The target is a bacterial DUF4440 domain-containing protein.

Target sequence: MTELSDSALPADLDRVLRDYERAWRAGDAKAIASLFTEDGVLLQNHRPPIRGRPAIQAVYEGQPGSPLRLRALAYAGGDTVGYIVGGYRYGDAPHDIGKFTITLQRAPGKHWLISSDMDSMNAPPKPRPAPDTPAPTKTPPGSH

Starting nanobody: EVQLVESGGGLVQAGGSLRLSCVASGITVEDAFLAWYRQPPGNERDWVATIYSDVTAYADSVKGRFTVSRDNAKNTLYLQMNSLEPEDTATYYCWDKENNIWGQGTLVTVSS

Predicted starting complex, target first:
């Protein structure tokens, strides 16, 4: 399976991904939350939406640092709003294990902050094996 | 309730091998994003290896020597550690990213 090719980011957008990687590698929940706007939204795989830096910081408290690698697949940036679509992996993984979209905001001439961050892991969940403690069933065959 | 229980640590001579186990309950190891971390004495926890779906990844310091794997029938994560060095001395933990749950850790001591 062929992965989508990287997009080269302008320096100001690329800094967003590098700052995110640095904070993530350090396991620094406060630093991660500070990358967001004050009212930013975190949209994690399989979790309800979370708004605001204190709530975002709480999500990452106790999570260990790891060598997250973010690559851009697409982007756009105007004066005050932008976005990056990308993929992520950890360490020397041979391909991405997930993908993300971040939306960005800034005051003109200031650095970008994340207004929303949504991610999804690439492999779909497999059906779980049926529980091995099935309740006794009535005699269902032919009883419709 | 998610629980992870590591075992298999011990004292080993440099150049030796150990296999660590992490038995999971409350999650299905086959579907989970799982990792091994280690905490050397007096230091912070360091990432060692990750497994998710068909993907594994390793820290540079262990690549080629350590192998992460799983046995879905036993719902167990493994870390095979070969060519051990004194610098590998640490308490080893497994971690489930989705629930942010750690095991209790298993101590590995590698003597010169």
């Amino acid at each position: 399976m062929t992965e989508l090719s990287d997009s080269a980011l302008p320096a100001d957008l690329d800094r967003v991904l590098r700052d995110y990687e640095r904070a993530w590698r350090a396991g620094d929940a406060k630093a991660i939350a500070s990358l967001f706007t004050e009212d930013g939204v975190l949209l994690q795989n399989h979790r309800p939406p979370i708004r605001g830096r204190p709530a975002i910081q709480a999500v990452y408290e106790g999570q260990p640092g790891s060598p997250l690698r973010l690559r851009a697949l697409a982007y756009a940036g105007g004066d005050t709003v932008g976005y990056i679509v990308g993929g992520y992996r950890y360490g020397d993984a041979p391909h991405d294990i997930g993908k993300f979209t971040i939306t960005l905001q800034r005051a003109p001439g200031k650095h970008w902050l994340i207004s929303s961050d949504m991610d999804s892991m690439n492999a779909p969940p497999k059906p779980r094996p049926a529980p091995d403690t099935p309740a006794p069933t009535k005699t269902p065959p032919g009883s419709h | 309730e998610v629980q992870l229980v590591e075992s298999g640590g011990g004292l080993v001579q440099a150049g030796g091998s150990l296999r660590l186990s992490c038995v999971a309950s409350g999650i299905t190891v086959e579907d989970a994003f799982l990792a091994w971390y280690r905490q050397p004495p007096g230091n912070e926890r360091d990432w060692v290896a990750t497994i998710y779906s068909d993907v594994t990844a390793y820290a540079d310091s262990v690549k080629g020597r350590f192998t992460v794997s799983r046995d879905n029938a036993k719902n167990t994560l493994y870390l095979q550690m070969n060519s051990l060095e004194p610098e590998d001395t640490a308490t080893y933990y497994c971690w489930d990213k989705e629930n942010n749950i750690w095991g209790q850790g298993t101590l590995v001591t590698v003597s010169s």

Every structure and binding outcome here comes from computation, not from experiment.

## Step 1: Position 57

We begin in the nanobody's CDR2 with p.Ala57Asn, numbering sequentially along each chain. It ranks far worse than the starting design, our first reference. The alanine rests against target Ala93, whereas the asparagine variant cannot be placed on the target reliably. Perhaps the larger amide does not fit here.

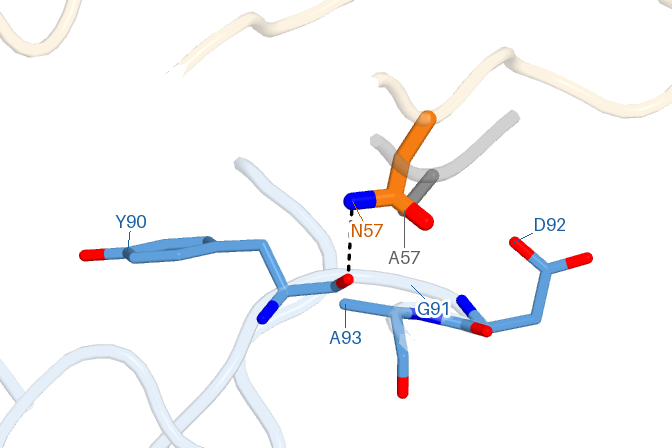
Here is p.Ala57Asn, with the old side chain gray, the new one orange, and target Tyr90, Gly91, Asp92 and Ala93 blue. Each close-up shows one of several predicted models, with close polar atoms joined by dashes; the description keeps to bonds found in a majority of the models.

## Step 2: Position 54

Staying in CDR2, p.Asp54Arg is expected to reduce affinity. The aspartate grazes target His95, while arginine brushes target Pro125. Elsewhere, binder Tyr37 loses its hydrogen bond to the backbone of target Gly65, and binder Tyr52 and Val55 leave target Ala123 and His95, respectively. The cost may therefore be indirect, and we keep the aspartate.

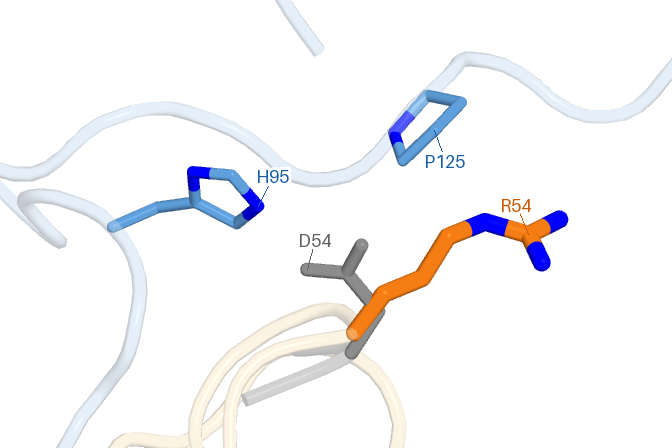
We see p.Asp54Arg beside target His95 and Pro125.

## Step 3: Position 54

What about a small side chain? With p.Asp54Ala, the design ranks worse. Alanine gives up the light touch on target His95 and finds no lasting partner. Binder Glu98 gains packing against target His46, but binder Tyr52 again leaves target Ala123. Bulk alone cannot be the trouble at this position, and the reference stands.

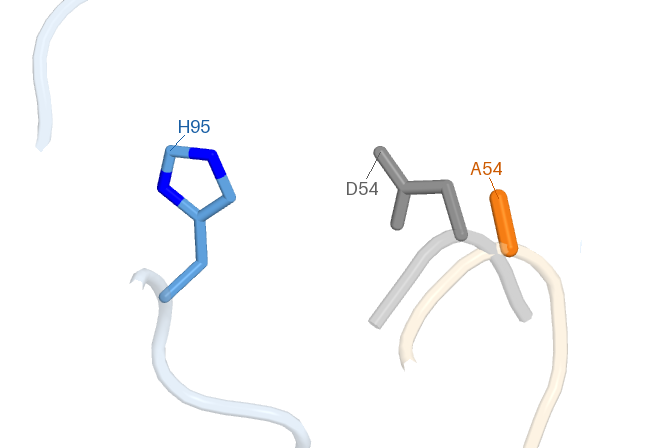
This is p.Asp54Ala near target His95.

## Step 4: Position 33

In CDR1, p.Phe33Tyr is predicted to be strongly deleterious. Phenylalanine sits against a hydrophobic patch formed by target Tyr90, Ile97 and Met121. Tyrosine adds only a hydroxyl, yet no dependable binding arrangement emerges. The patch plausibly lacks room for that polar group or cannot repay its loss of water, so we set it aside.

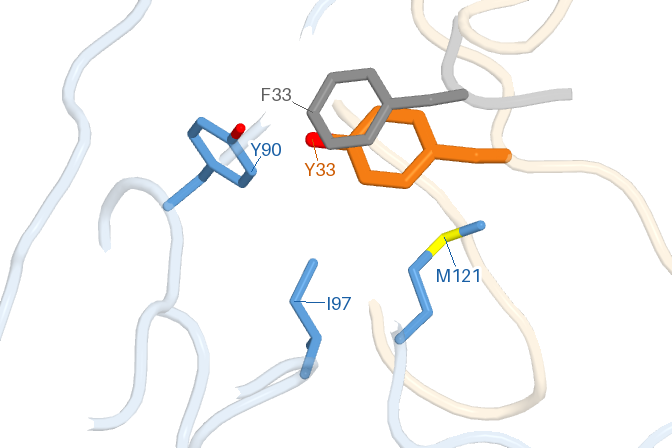
Target Tyr90, Ile97 and Met121 appear with p.Phe33Tyr.

## Step 5: Position 27

Also in CDR1, p.Ile27Leu is predicted to be neutral. Neither isomer touches the target consistently, so moving a branch along the side chain probably matters little. The reference retains isoleucine.

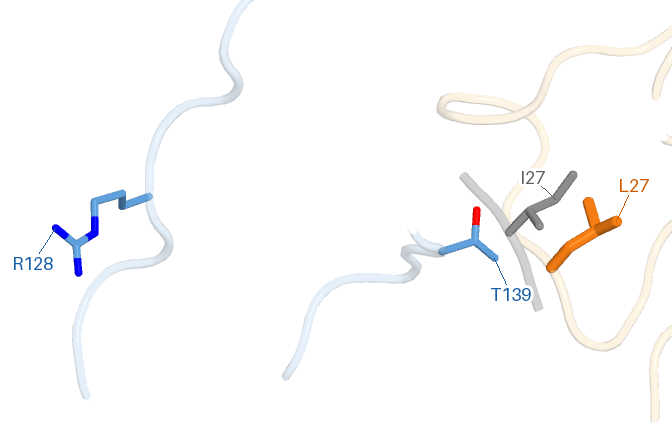
The view shows p.Ile27Leu with target Arg128 and Thr139.

## Step 6: Position 57

Back in CDR2, p.Ala57Ser ranks level with the reference. Serine preserves the contact with target Ala93, adds one with target Asp92, and hydrogen-bonds to the backbone of target Tyr90. Meanwhile, binder Val55 loses target Ala93 and His95, so gains and losses may cancel. We keep alanine, but notice that a small polar group is tolerated, which points to size as asparagine's problem.

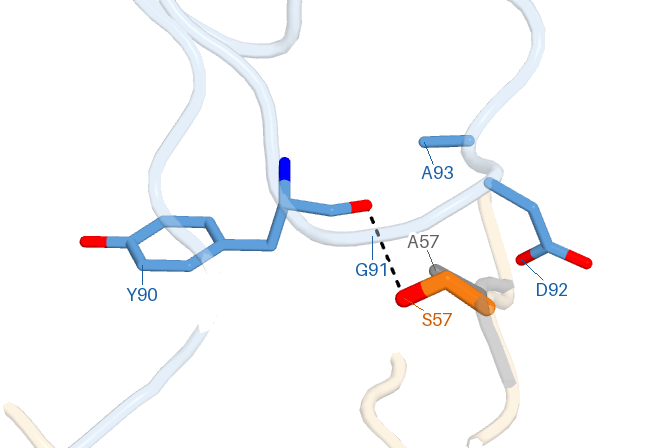
Here p.Ala57Ser lies beside the target stretch from Tyr90 to Ala93.

## Step 7: Position 98

Turning to CDR3, we find that p.Glu98Asp ranks worse. Glutamate hydrogen-bonds to target His46 and has a backbone hydrogen bond with target Arg47. Aspartate keeps only the latter. Binder Tyr37 also loses its bond to target Gly65, and binder Trp95 comes off target Pro64. With the same charge but one less methylene, aspartate seems to lack the reach. Glutamate stays.

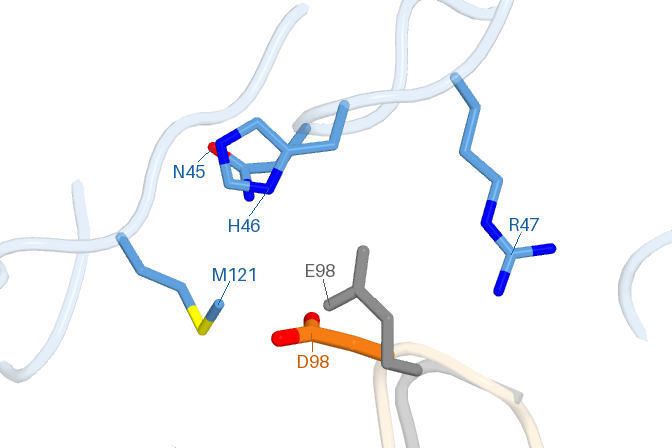
Target Asn45, His46, Arg47 and Met121 accompany p.Glu98Asp.

## Step 8: Position 54

The hydrophobic CDR2 substitution p.Asp54Leu is expected to reduce affinity sharply. Where aspartate skims target His95, leucine settles against target Pro125, but binder Tyr52 and Val55 lose target Ala123 and His95, respectively. Arginine, alanine and leucine all cost that same Tyr52 contact. I infer that the aspartate, which we retain, helps position the loop.

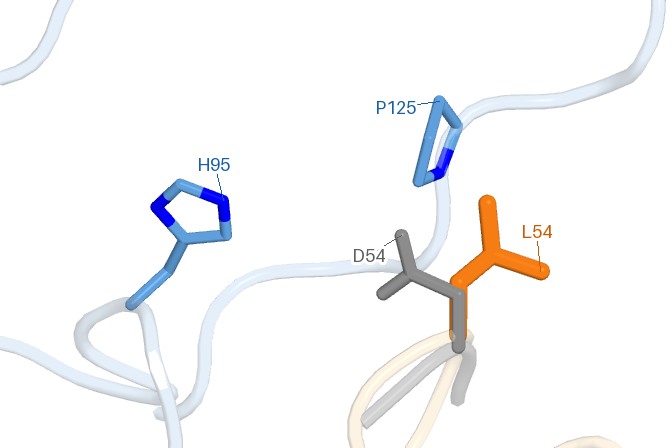
This view places p.Asp54Leu with target His95 and Pro125.

## Step 9: Position 33

Returning to CDR1, p.Phe33Leu ranks better. Of the ring's target partners, Tyr90, Ile97 and Met121, leucine holds only Met121 in this model, while binder Asn100 gains packing against target Gln63. Those contacts do not readily explain the improvement, though a smaller, flexible hydrophobe may let the nanobody seat more comfortably. This design becomes the reference.

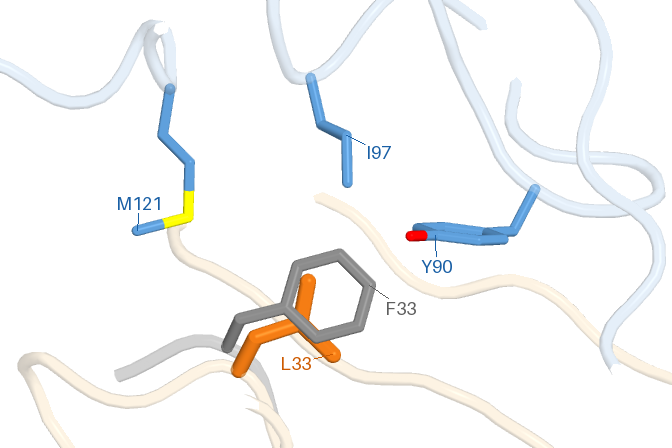
We see p.Phe33Leu with target Tyr90, Ile97 and Met121.

## Step 10: Position 33

Suppose we go smaller still: p.Leu33Val is predicted to be deleterious. Leucine lies against target Met121, which valine scarcely reaches. Binder Lys97 picks up target Tyr90, evidently without compensating. Valine is probably too short for this patch, so we continue with leucine.

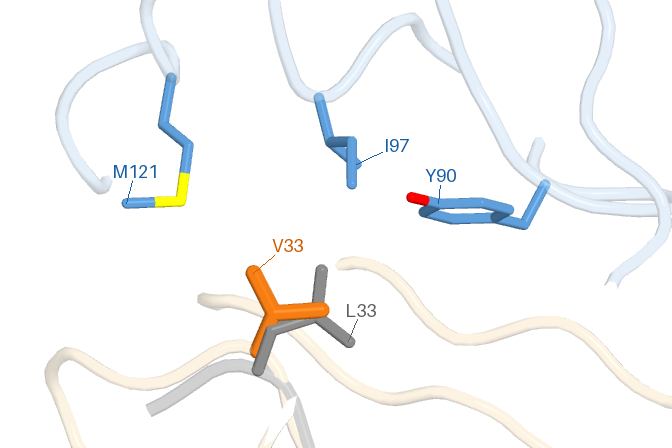
Here is p.Leu33Val alongside target Tyr90, Ile97 and Met121.

## Step 11: Position 31

Nearby in CDR1, p.Asp31Asn leaves predicted affinity about where it was. In the reference, the aspartate forms a salt bridge with target Lys126. Asparagine has no persistent contact, while binder Lys97 gains one with target Tyr90. Either that offsets the loss or the bridge contributes little, as is common for charges exposed to water. The reference is unchanged.

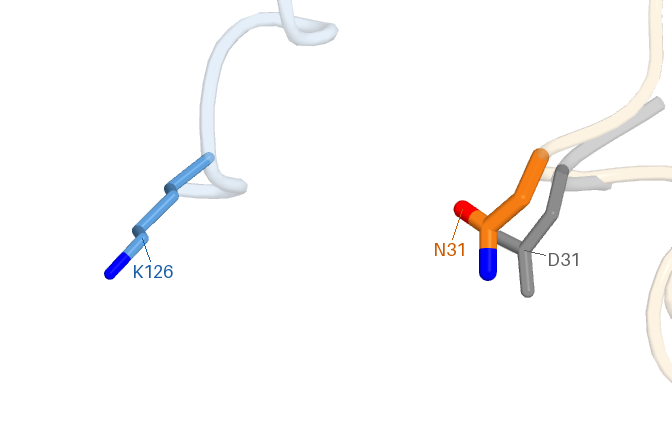
Target Lys126 is drawn with p.Asp31Asn.

## Step 12: Position 33

Putting a charge into CDR1 with p.Leu33Glu gives a design that ranks far worse. Glutamate trades leucine's contact with target Met121 for packing and a hydrogen bond with target Tyr90, and binder Trp47 gains target Ser66. Why is that not enough? Most likely, stripping water from a carboxylate beside a hydrophobic patch costs more than the bond returns. Leucine remains.

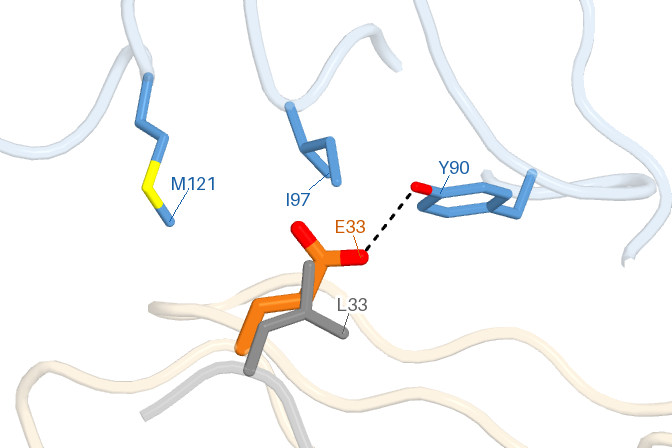
This is p.Leu33Glu near target Tyr90, Ile97 and Met121.

## Step 13: Position 53

In CDR2, p.Ser53Tyr is expected to enhance affinity. Serine has no stable contact, but tyrosine extends to target Ala123 and Pro124, and binder Glu98 adds packing against target His46. Aromatic rings often sit well against proline, so the gain plausibly comes from covering nonpolar surface beyond serine's reach. Tyr53 joins Leu33 in the reference.

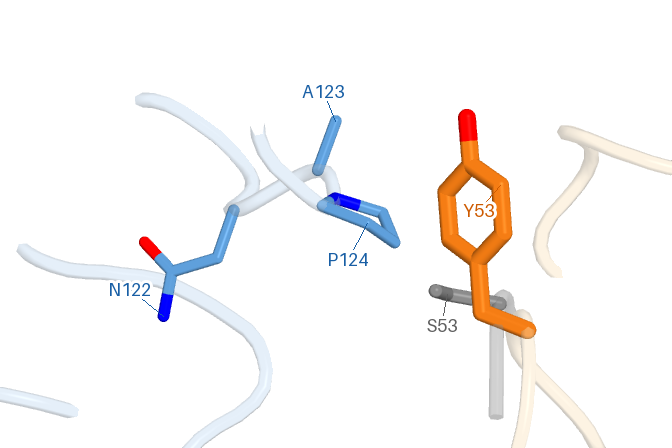
Target Asn122, Ala123 and Pro124 appear beside p.Ser53Tyr.

## Step 14: Position 100

The CDR3 substitution p.Asn100Lys is predicted to be beneficial. Asparagine only skims the target loop from Glu61 to Pro64, whereas lysine hydrogen-bonds to the backbone of target Val59, in a helix. Binder Trp47 and Lys97 also gain packing against target Ser66 and Trp24, respectively. The longer side chain seems to replace glancing contacts with a defined anchor, and we carry it forward.

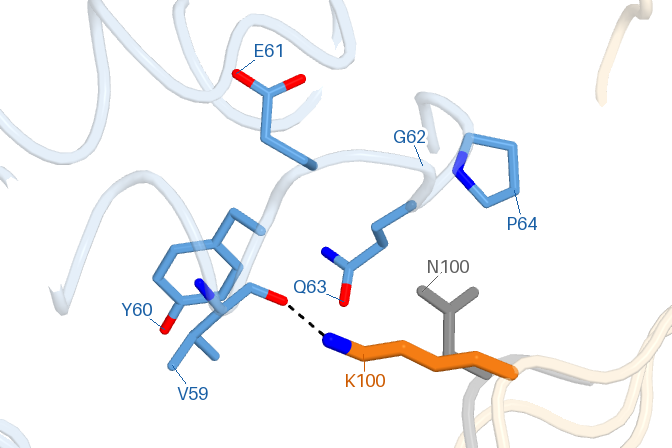
We see p.Asn100Lys with the target segment from Val59 to Pro64.

## Step 15: Position 56

With p.Thr56Lys in CDR2, the design ranks about the same as the reference. Both side chains merely brush target Asp92, Ala93 and Pro94. You might anticipate a salt bridge between lysine and that aspartate, but none appears, and we keep threonine.

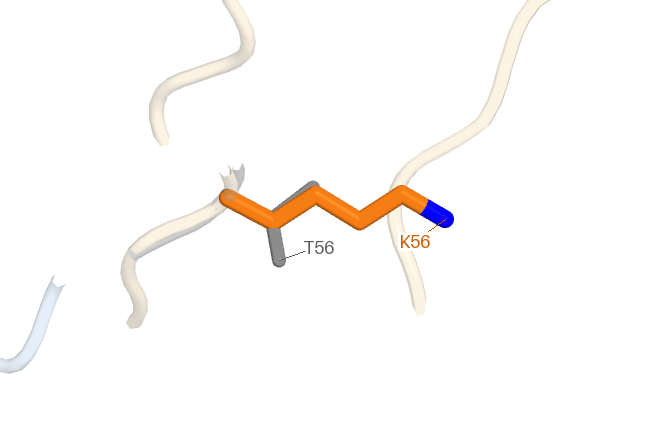
Here is p.Thr56Lys, with no target residue near enough to draw.

## The resulting design

The best design carries p.Phe33Leu, p.Ser53Tyr and p.Asn100Lys. It ranks far better than the start, and its interface is predicted with confidence.

Final sequence: EVQLVESGGGLVQAGGSLRLSCVASGITVEDALLAWYRQPPGNERDWVATIYYDVTAYADSVKGRFTVSRDNAKNTLYLQMNSLEPEDTATYYCWDKENKIWGQGTLVTVSS

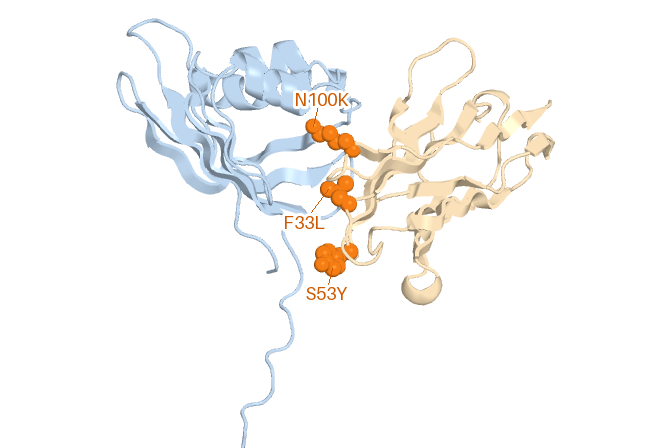
The whole complex shows the target in pale blue and the nanobody in pale orange, with binder Leu33, Tyr53 and Lys100 as orange spheres.

So what does this target want? At binder position 33, facing target Ile97 and Met121 in the final model, the predictions favor a medium-sized hydrophobe, leucine. They favor tyrosine at 53 to cover target Ala123 and Pro124. In CDR3 they favor long polar side chains: glutamate at 98, bonding to target Asn45, His46 and Arg47, and lysine at 100, reaching the backbone of target Val59.

Other binder residues carry the modelled interface too, although no substitution tests them. Tyr37, Trp95 and Trp102 gather around target Pro64, and Trp47 covers target Ser66 and Pro67. Binder Tyr52 meets target Ile97, Met121 and Asn122, while binder Tyr58 and Lys63 hold target Asp92.

The predictions also favor keeping the binder's aspartate at 54 and a small residue at 57, and are indifferent to the substitutions tried at 27, 31 and 56. They argue against shortening 98 and against tyrosine, glutamate or valine at 33. Finally, they favor judging a substitution across the whole interface, since a new contact can come at its neighbors' expense.